Student: The starting design is a nanobody against the ribosome maturation factor RimM from Peptoniphilus.

Target sequence: MKSKNDLTCIGEIINTFGIKGELKVRPFTDNIKRYSKLDYILLGQNKDSYEISSVRYDKGFVFLKLKGHDDINDVLKFKNSYLYIYDKDREKLPQGTFYVWDLIGKEVYDSNNEFLGILEKIDSYPANDVLVIKNENFRYYIPNVKEFVKDIGDVIIADPIEGMRE

Starting nanobody: ELQLVESGGGLVQAGGSLTVSCAASGFTFRRYLMGWSRQAPGKERELVAYIGVLGYIKYEDTVKGRFTISRDNAKNTLYLQMNSLKPEDTAMYYCARLNILDISNGYWGQGTQVTVSG

A model of the two together, with the target as the first chain:
């Protein structure tokens, strides 16, 4: 059982943006506009706390500025860092959808209950998300639509068709 | 042909322990989600626990902490160690290759009776 002081990963800093200290974030949550409700964020391996000075959104990405970090040289070190919140602050985010990190690592089976692999990542596209399922030497790329993804629970049930395996 | 053969049931005193096992054949055991269900007289069958291919384990709330599911893929065998048994655990216990979407469409053995006296 997680305590209120446990951490939830909510995104990844994938790059800096511009020269004024903005950080481009790939969010791991459905409702990215909730980032503006956060006063601070925990970053990186050490989980150091930083106050958020501004948030903006563009094309599915979150652009953050951290207080006191207004030059690109102040923020280059954060590239590829993960963003965290305390679990107590997770309750301030929208209910009703899984966060991506809650899904990564789940075992995936087909409707005949045969093992397909492990959910390695979710790729986002304009039409739908794609579940990337890692098996020993190959991957399935399964669109997250009811036609193919039958259930997302403690395990994932999905029925790939020919062409979804690479 | 698919076969699931349970064994190890019996009469046990309340508070006691018992391990039931299931020998599986006719399919590639290590590639399937496996589990245990039980059915008491006059009751619907209920899922007790299941175990995934890479070790994900789920227990029904009423048995959590008392029961331990495990599998031995080299022996094609599924186990259920039952501790701190209660009279309400009395049931026929069935090994299953589960269908999570529809429990009734799974593959079941003939079962092994566990009776907990009080």
């Amino acid at each position: 059982m997680k305590s209120k002081n446990d951490l939830t990963c909510i995104g990844e800093i994938i790059n800096t943006f511009g020269i004024k200290g903005e950080l481009k974030v790939r969010p791991f949550t459905d409702n990215i506009k909730r980032y503006s409700k956060l006063d601070y964020i925990l970053l990186g391996q050490n989980k150091d706390s930083y106050e958020i000075s501004s948030v903006r959104y563009d094309k599915g990405f979150v652009f953050l500025k951290l207080k006191g970090h207004d030059d690109i040289n102040d923020v280059l070190k954060f590239k590829n860092s993960y963003l965290y919140i305390y679990d107590k602050d997770r309750e301030k985010l929208p209910q009703g959808t899984f966060y991506v990190w809650d899904l990564i690592g789940k075992e995936v089976y087909d409707s005949n209950n045969e093992f397909l692999g492990i959910l390695e990542k979710i790729d986002s596209y304009p039409a739908n998300d794609v579940l990337v399922i890692k098996n020993e030497n190959f991957r399935y790329y399964i669109p997250n639509v009811k036609e193919f993804v039958k259930d997302i629970g403690d395990v994932i049930i999905a029925d790939p068709i020919e062409g979804m395996r690479e | 042909e698919l076969q699931l053969v349970e064994s190890g049931g019996g009469l046990v005193q309340a508070g006691g322990s018992l391990t039931v096992s299931c020998a599986a054949s006719g399919f590639t055991f290590r590639r399937y989600l496996m589990g245990w269900s039980r059915q008491a007289p006059g009751k619907e069958r209920e899922l007790v626990a299941y175990i995934g291919v890479l070790g994900y384990i789920k227990y029904e709330d009423t048995v959590k902490g008392r029961f331990t599911i495990s599998r031995d893929n080299a022996k094609n065998t599924l186990y259920l160690q039952m501790n701190s048994l209660k009279p309400e655990d009395t049931a026929m216990y069935y090994c299953a290759r589960l269908n999570i979407l529809d429990i009734s469409n799974g593959y079941w053995g003939q079962g092994t009776q566990v009776t907990v006296s009080g």

How does it sit on the target?

Tutor: Every structure and effect on binding here is a computed prediction, not a measurement. Numbering runs sequentially along each chain, with no antibody scheme.

The nanobody covers a patch of strands and loops. In CDR1, R31 forms a salt bridge with target E114 and a backbone hydrogen bond with target F115, Y32 lies against target N113 and E114, and L33 rests on target Y109. The CDR2 backbone from V53 to Y56 hydrogen-bonds to target E107, while binder Y50, Y56 and K58 engage target D154. In CDR3, L101 leans on target K150, D151 and I157.

Student: What does the mutation I100->V in CDR3 do?

Tutor: It scores above the start and becomes the current lead. Isoleucine only grazes target N113 and I157, whereas valine settles against both and against target S111. Being one carbon smaller probably lets it fit more snugly. Binder L33 also gains a backbone hydrogen bond to target N113, and binder L101 trades target D151 for S111.

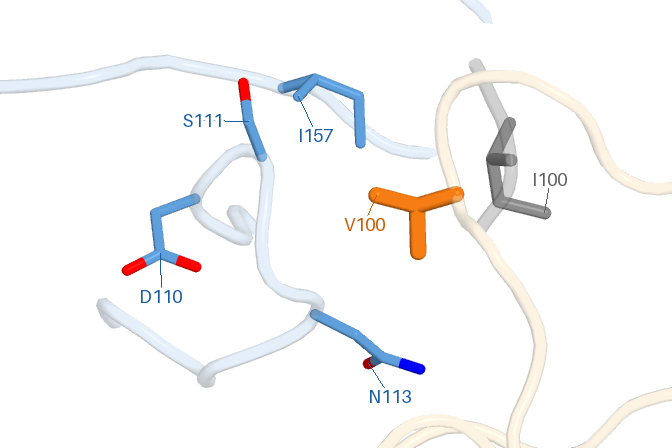
I100->V near target S111, N113 and I157, with the old side chain gray, the new one orange and target residues blue. These views use one predicted model apiece and draw its polar contacts as dashes; the text goes by what most predictions agree on, which may be fewer bonds.

Student: What about adding V53->A and L101->S?

Tutor: This design scores above the current lead, so both mutations carry forward. Alanine keeps the backbone bonds to target E107 and Y109 and the contact with F115, but gives up packing against Y109. Serine only brushes target N113 and I157, where leucine lay against S111 and I157. Binder V100 loses target S111 but gains Y109 and a backbone bond to N113, as binder L33 and L98 lose theirs. Smaller side chains may let the loops reseat, but neither mutation can be credited alone.

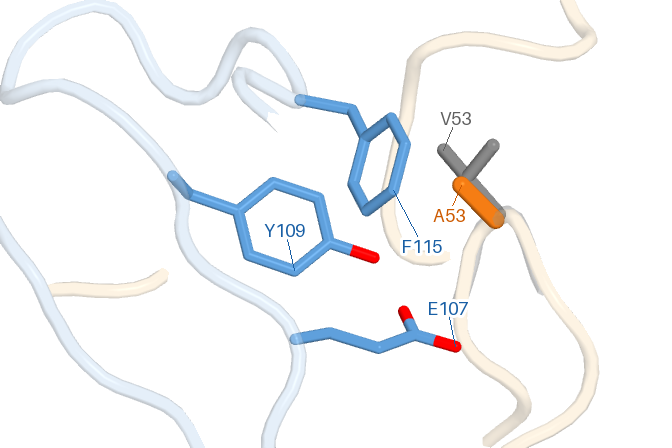
V53->A beside target E107, Y109 and F115.

Student: And R31->K in CDR1?

Tutor: It scores about level with the current lead, so R31 stays. Lysine reproduces arginine's packing and salt bridge with target E114 and its backbone bond with F115. Either long, positive side chain seems to serve.

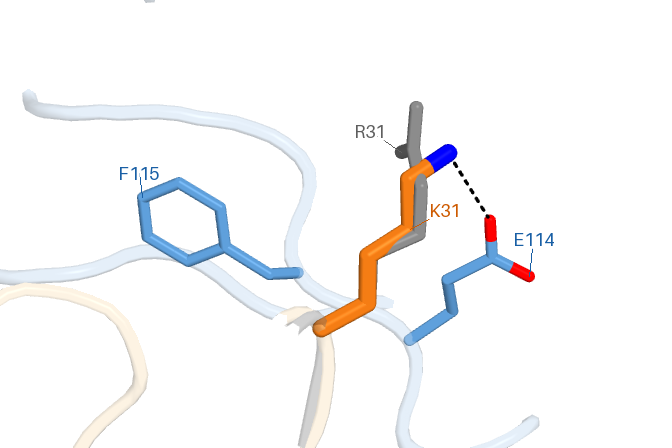
R31->K beside target E114 and F115.

Student: How does I103->R in CDR3 fare?

Tutor: The score is essentially unchanged, and the current lead stands. Isoleucine has no stable contact, and arginine merely skims target D154 and V155 without forming a salt bridge. Binder K58 loses its packing against target D154, at no evident net cost.

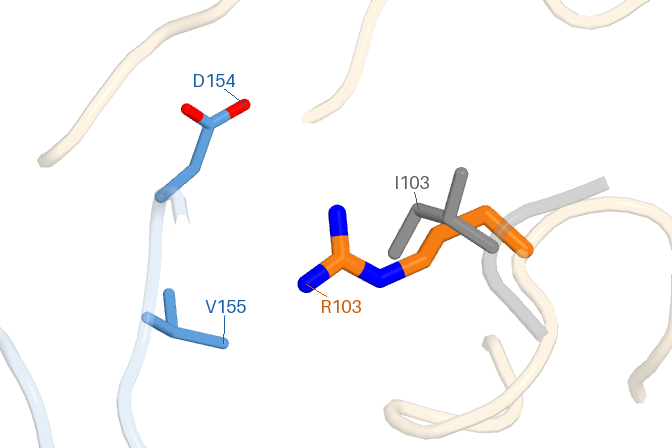
I103->R near target D154 and V155.

Student: What happens with A53->W and L54->T in CDR2?

Tutor: The design scores far below the current lead. The old residues bond to target E107 through their backbone and rest against F115, but the variant cannot be placed reliably, so its contacts are unknown. Tryptophan may be too bulky where the backbone approaches so closely, though threonine could contribute.

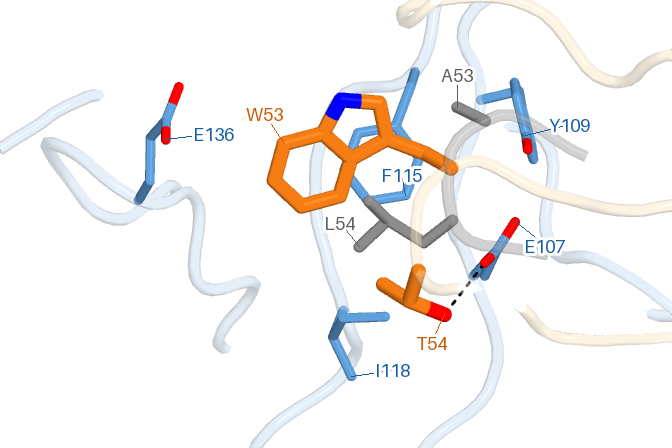
A53->W and L54->T among target E107, Y109, F115 and I118.

Student: And R30->Y with Y32->S in CDR1?

Tutor: That pair scores far below the current lead. Binder position 30 makes no lasting contact either way. At 32, the ring lying against target N113 and E114 gives way to a serine that hardly reaches target Y109 and N113. Losing that packing is the likelier cause, and a new salt bridge from binder R97 to target E114 does not compensate.

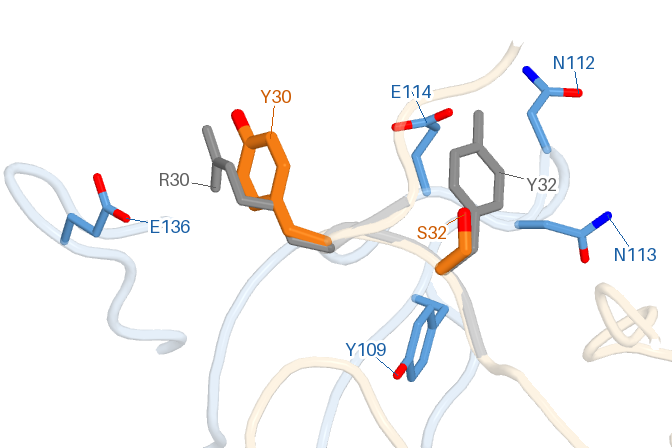
R30->Y and Y32->S with target Y109, N113 and E114.

Student: What does L33->F do alone?

Tutor: It puts the design far below the current lead. Phenylalanine keeps leucine's contact with target Y109 and adds V155. At target D154, binder Y56 gains a hydrogen bond and binder K58 loses packing. These contacts do not explain so large a drop, though the rigid ring may fit poorly here.

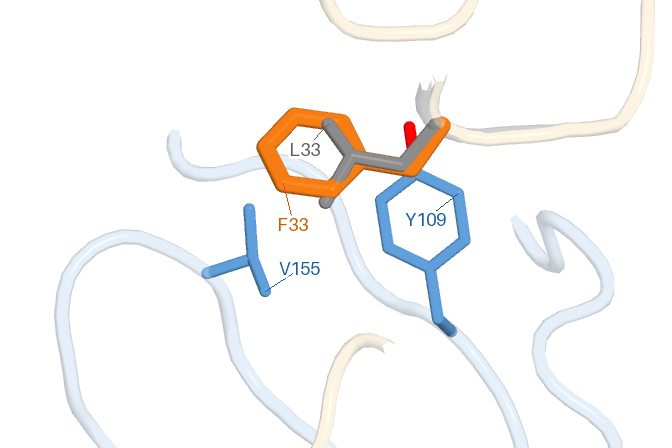
L33->F beside target Y109 and V155.

Student: How about Y32->H with V100->A?

Tutor: Together they score far below the current lead. Histidine keeps target N113 but loses E114. Alanine retains target Y109 and the backbone bond to N113, but no longer nestles against N113 and I157. Thinner packing at both positions probably outweighs gains elsewhere, such as binder S101 reaching target I157.

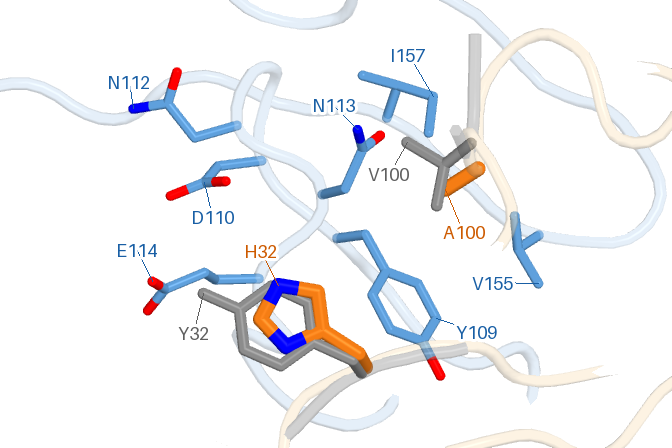
Y32->H and V100->A with target Y109, N113, E114 and I157.

Student: And Y32->N with V100->W?

Tutor: This scores far below the current lead, with no dependable arrangement on the target. Asparagine lacks the ring that covers target N113 and E114, and tryptophan may overfill valine's place among target Y109, N113 and I157. Either could be responsible.

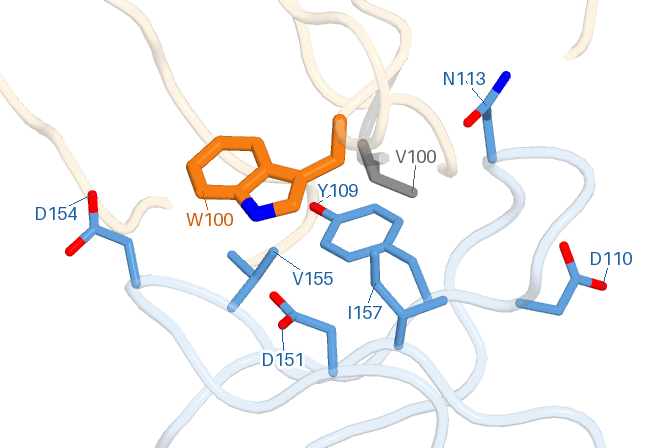
V100->W overlaid on the earlier design's pose, near target Y109, N113 and I157.

Student: What comes of A53->Y and K58->Y?

Tutor: The result is far below the current lead, and its placement is uncertain. Tyrosine at 58 cannot replace lysine's salt bridge with target D154, and at 53 it may crowd the backbone bonds to target E107 and Y109. The effects cannot be separated.

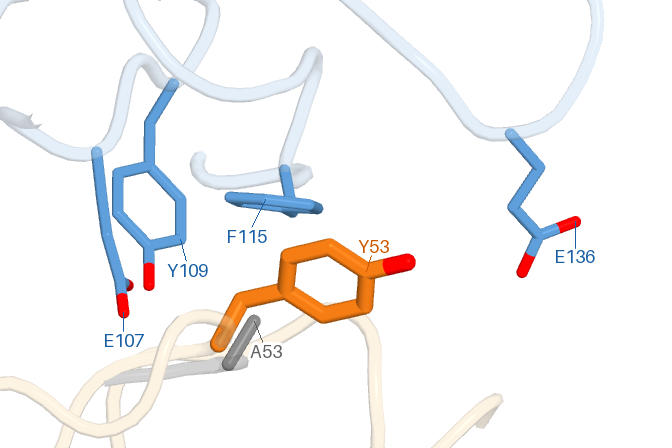
A53->Y overlaid on the earlier design's pose, near target E107, Y109 and F115.

Student: What about Y32->F with Y56->R?

Tutor: It scores below the current lead. Phenylalanine preserves the packing against target N113 and E114. Arginine keeps tyrosine's contacts with target E107 and adds a hydrogen bond to the backbone of target G105, but loses D154 despite their opposite charges. That loss may explain the drop, although the missing hydroxyl at binder position 32 could matter too.

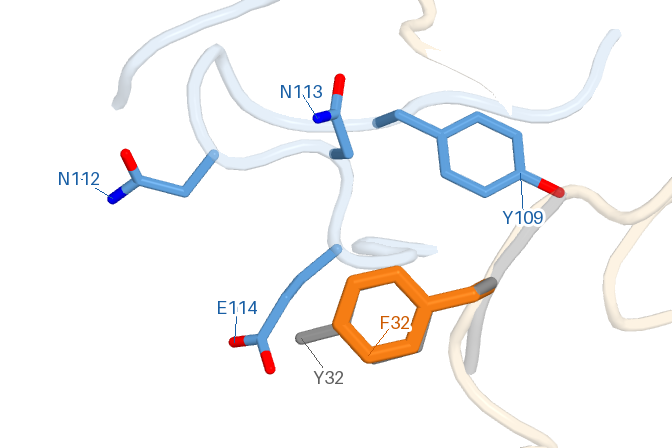
Y32->F near target Y109, N113 and E114.

Student: And L33->I with Y56->L?

Tutor: This design comes in below the current lead. Isoleucine still meets target Y109, and leucine at 56 holds target E107 but not D154. The same contact disappears with arginine, suggesting that tyrosine is useful for spanning both acidic residues, though neither design isolates it.

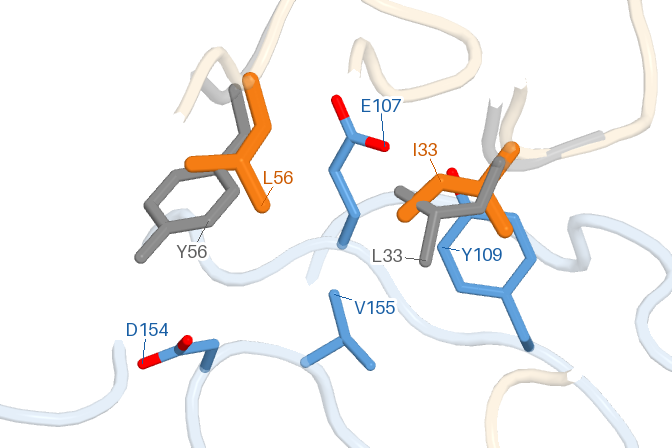
L33->I and Y56->L with target E107, Y109 and D154.

Student: How do R31->Y and G55->L fare?

Tutor: They score below the current lead. Tyrosine keeps the packing against target E114 and the backbone bond with F115, but forfeits the salt bridge. Leucine keeps glycine's backbone bond to target E107. The cost could come from the lost charge, from losing glycine's flexibility in CDR2, or both.

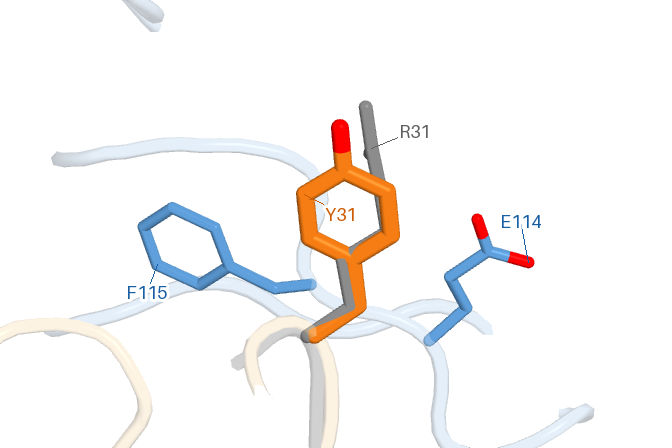
R31->Y beside target E114 and F115.

Student: What about Y32->T with A53->L?

Tutor: The score falls far below the current lead, and no trustworthy pose emerges. Threonine offers target N113 and E114 less surface than tyrosine, while leucine adds bulk where alanine sits against target F115. Both are plausible causes.

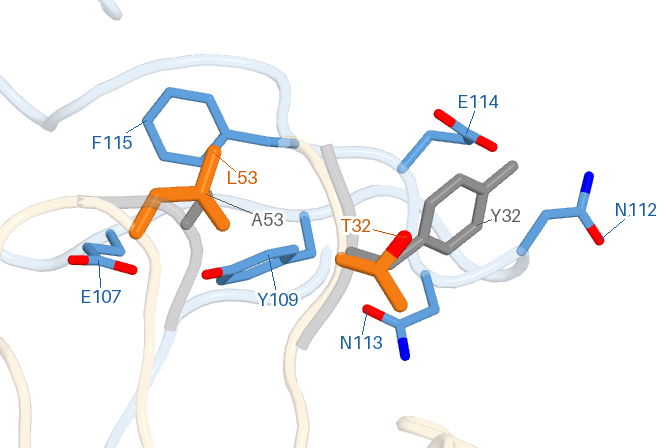
Y32->T and A53->L among target E107, Y109, N113, E114 and F115.

Student: And V100->S by itself?

Tutor: It scores far below the current lead, leaving the nanobody without a convincing position. Here a single mutation is responsible. Valine fills the space among target Y109, N113 and I157, and serine is probably too small and polar to do so.

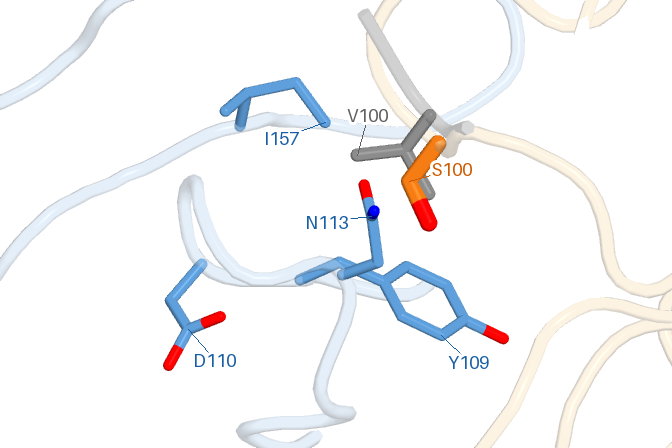
V100->S near target Y109, N113 and I157.

Student: What happens with L33->R and Y56->L?

Tutor: That design lands far below the current lead, with a pose too uncertain for reading contacts. Y56->L costs less when paired with isoleucine at 33, which points to arginine for the extra damage. A long, charged side chain probably suits leucine's place against target Y109 poorly.

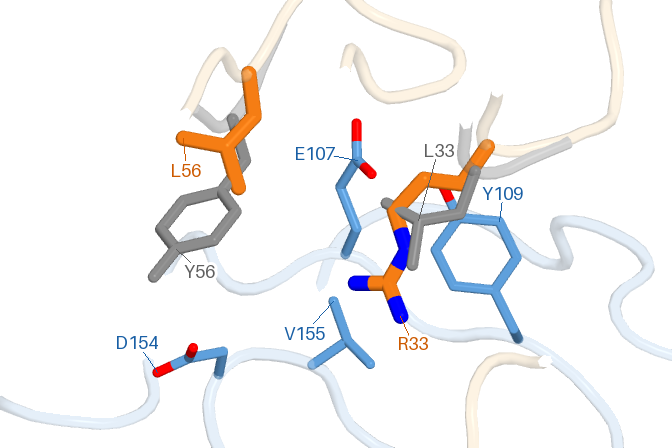
L33->R and Y56->L with target E107, Y109, D154 and V155.

Student: How about L54->A with I103->R?

Tutor: It scores above the current lead and replaces it, carrying both mutations forward. Alanine keeps leucine's backbone bond to target E107 and its contacts with F115 and I118, and now also presses against E107. Arginine again only skims target D154 and V155, and binder K58 loses packing against D154. Since I103->R alone makes little difference, L54->A probably supplies the gain, perhaps by letting CDR2 sit closer.

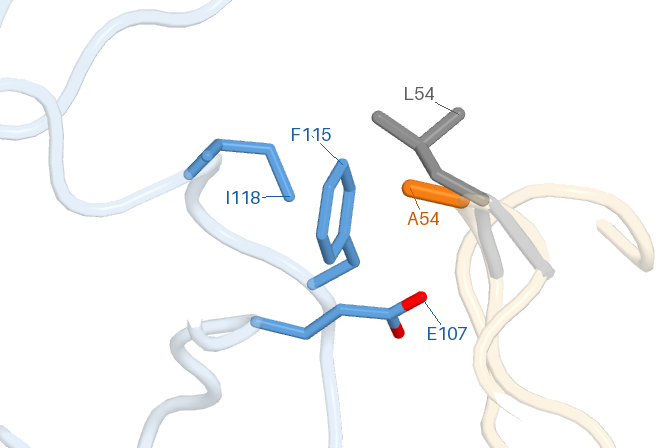
L54->A beside target E107, F115 and I118.

Student: And L33->Y with A54->L?

Tutor: This pair scores far below the current lead. Restoring leucine at 54 removes the packing against target E107, while tyrosine at 33 keeps target Y109 and adds V155, just as phenylalanine does. That resemblance suggests the ring accounts for much of the drop, though the reversal may add to it.

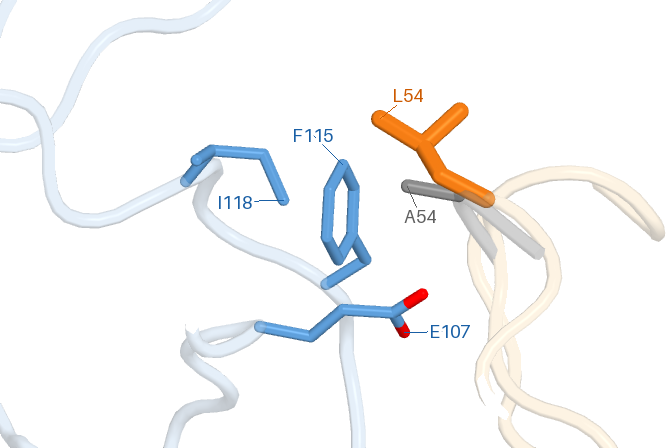
A54->L beside target E107, F115 and I118.

Student: Which design is best overall?

Tutor: The one carrying V53->A, L54->A, I100->V, L101->S and I103->R. It scores far above the start, and its interface is predicted with moderate confidence.

Final nanobody: ELQLVESGGGLVQAGGSLTVSCAASGFTFRRYLMGWSRQAPGKERELVAYIGAAGYIKYEDTVKGRFTISRDNAKNTLYLQMNSLKPEDTAMYYCARLNVSDRSNGYWGQGTQVTVSG

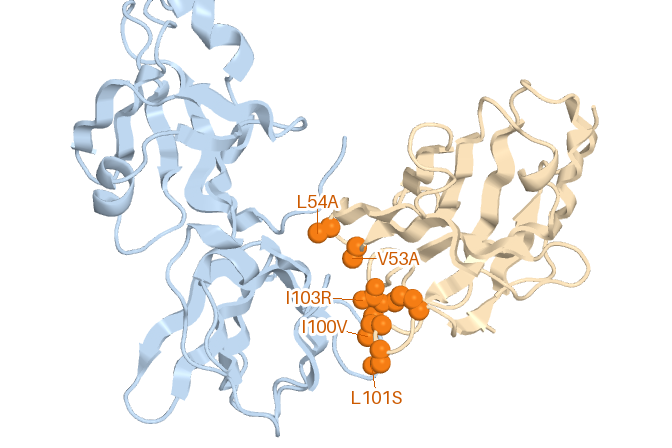
The whole final complex, with the target pale blue, the binder pale orange and side chains that differ from the start as orange spheres.

Student: So what does this target want from a binder?

Tutor: The predictions favor a CDR2 whose backbone bonds to target E107, with small residues at binder positions 53 to 55. Target D154 is met by binder Y50, Y56 and the positive K58. In CDR1, they favor a long, positive residue at 31 beside target E114, although the final model shows packing there without the salt bridge, along with tyrosine at 32 over target N113 and E114 and leucine at 33 against target Y109. In CDR3, they favor valine at 100 among target Y109, N113 and I157, while binder positions 101 and 103 need little contact.

The clearest things to avoid in the binder are a ring or arginine at 33 and serine at 100. Paired mutations also argue, less directly, against bulk at 53, smaller residues at 32, alanine or tryptophan at 100, and replacing Y56. Throughout, predicted binding seems to depend more on side chains that fit their space than on extra contacts.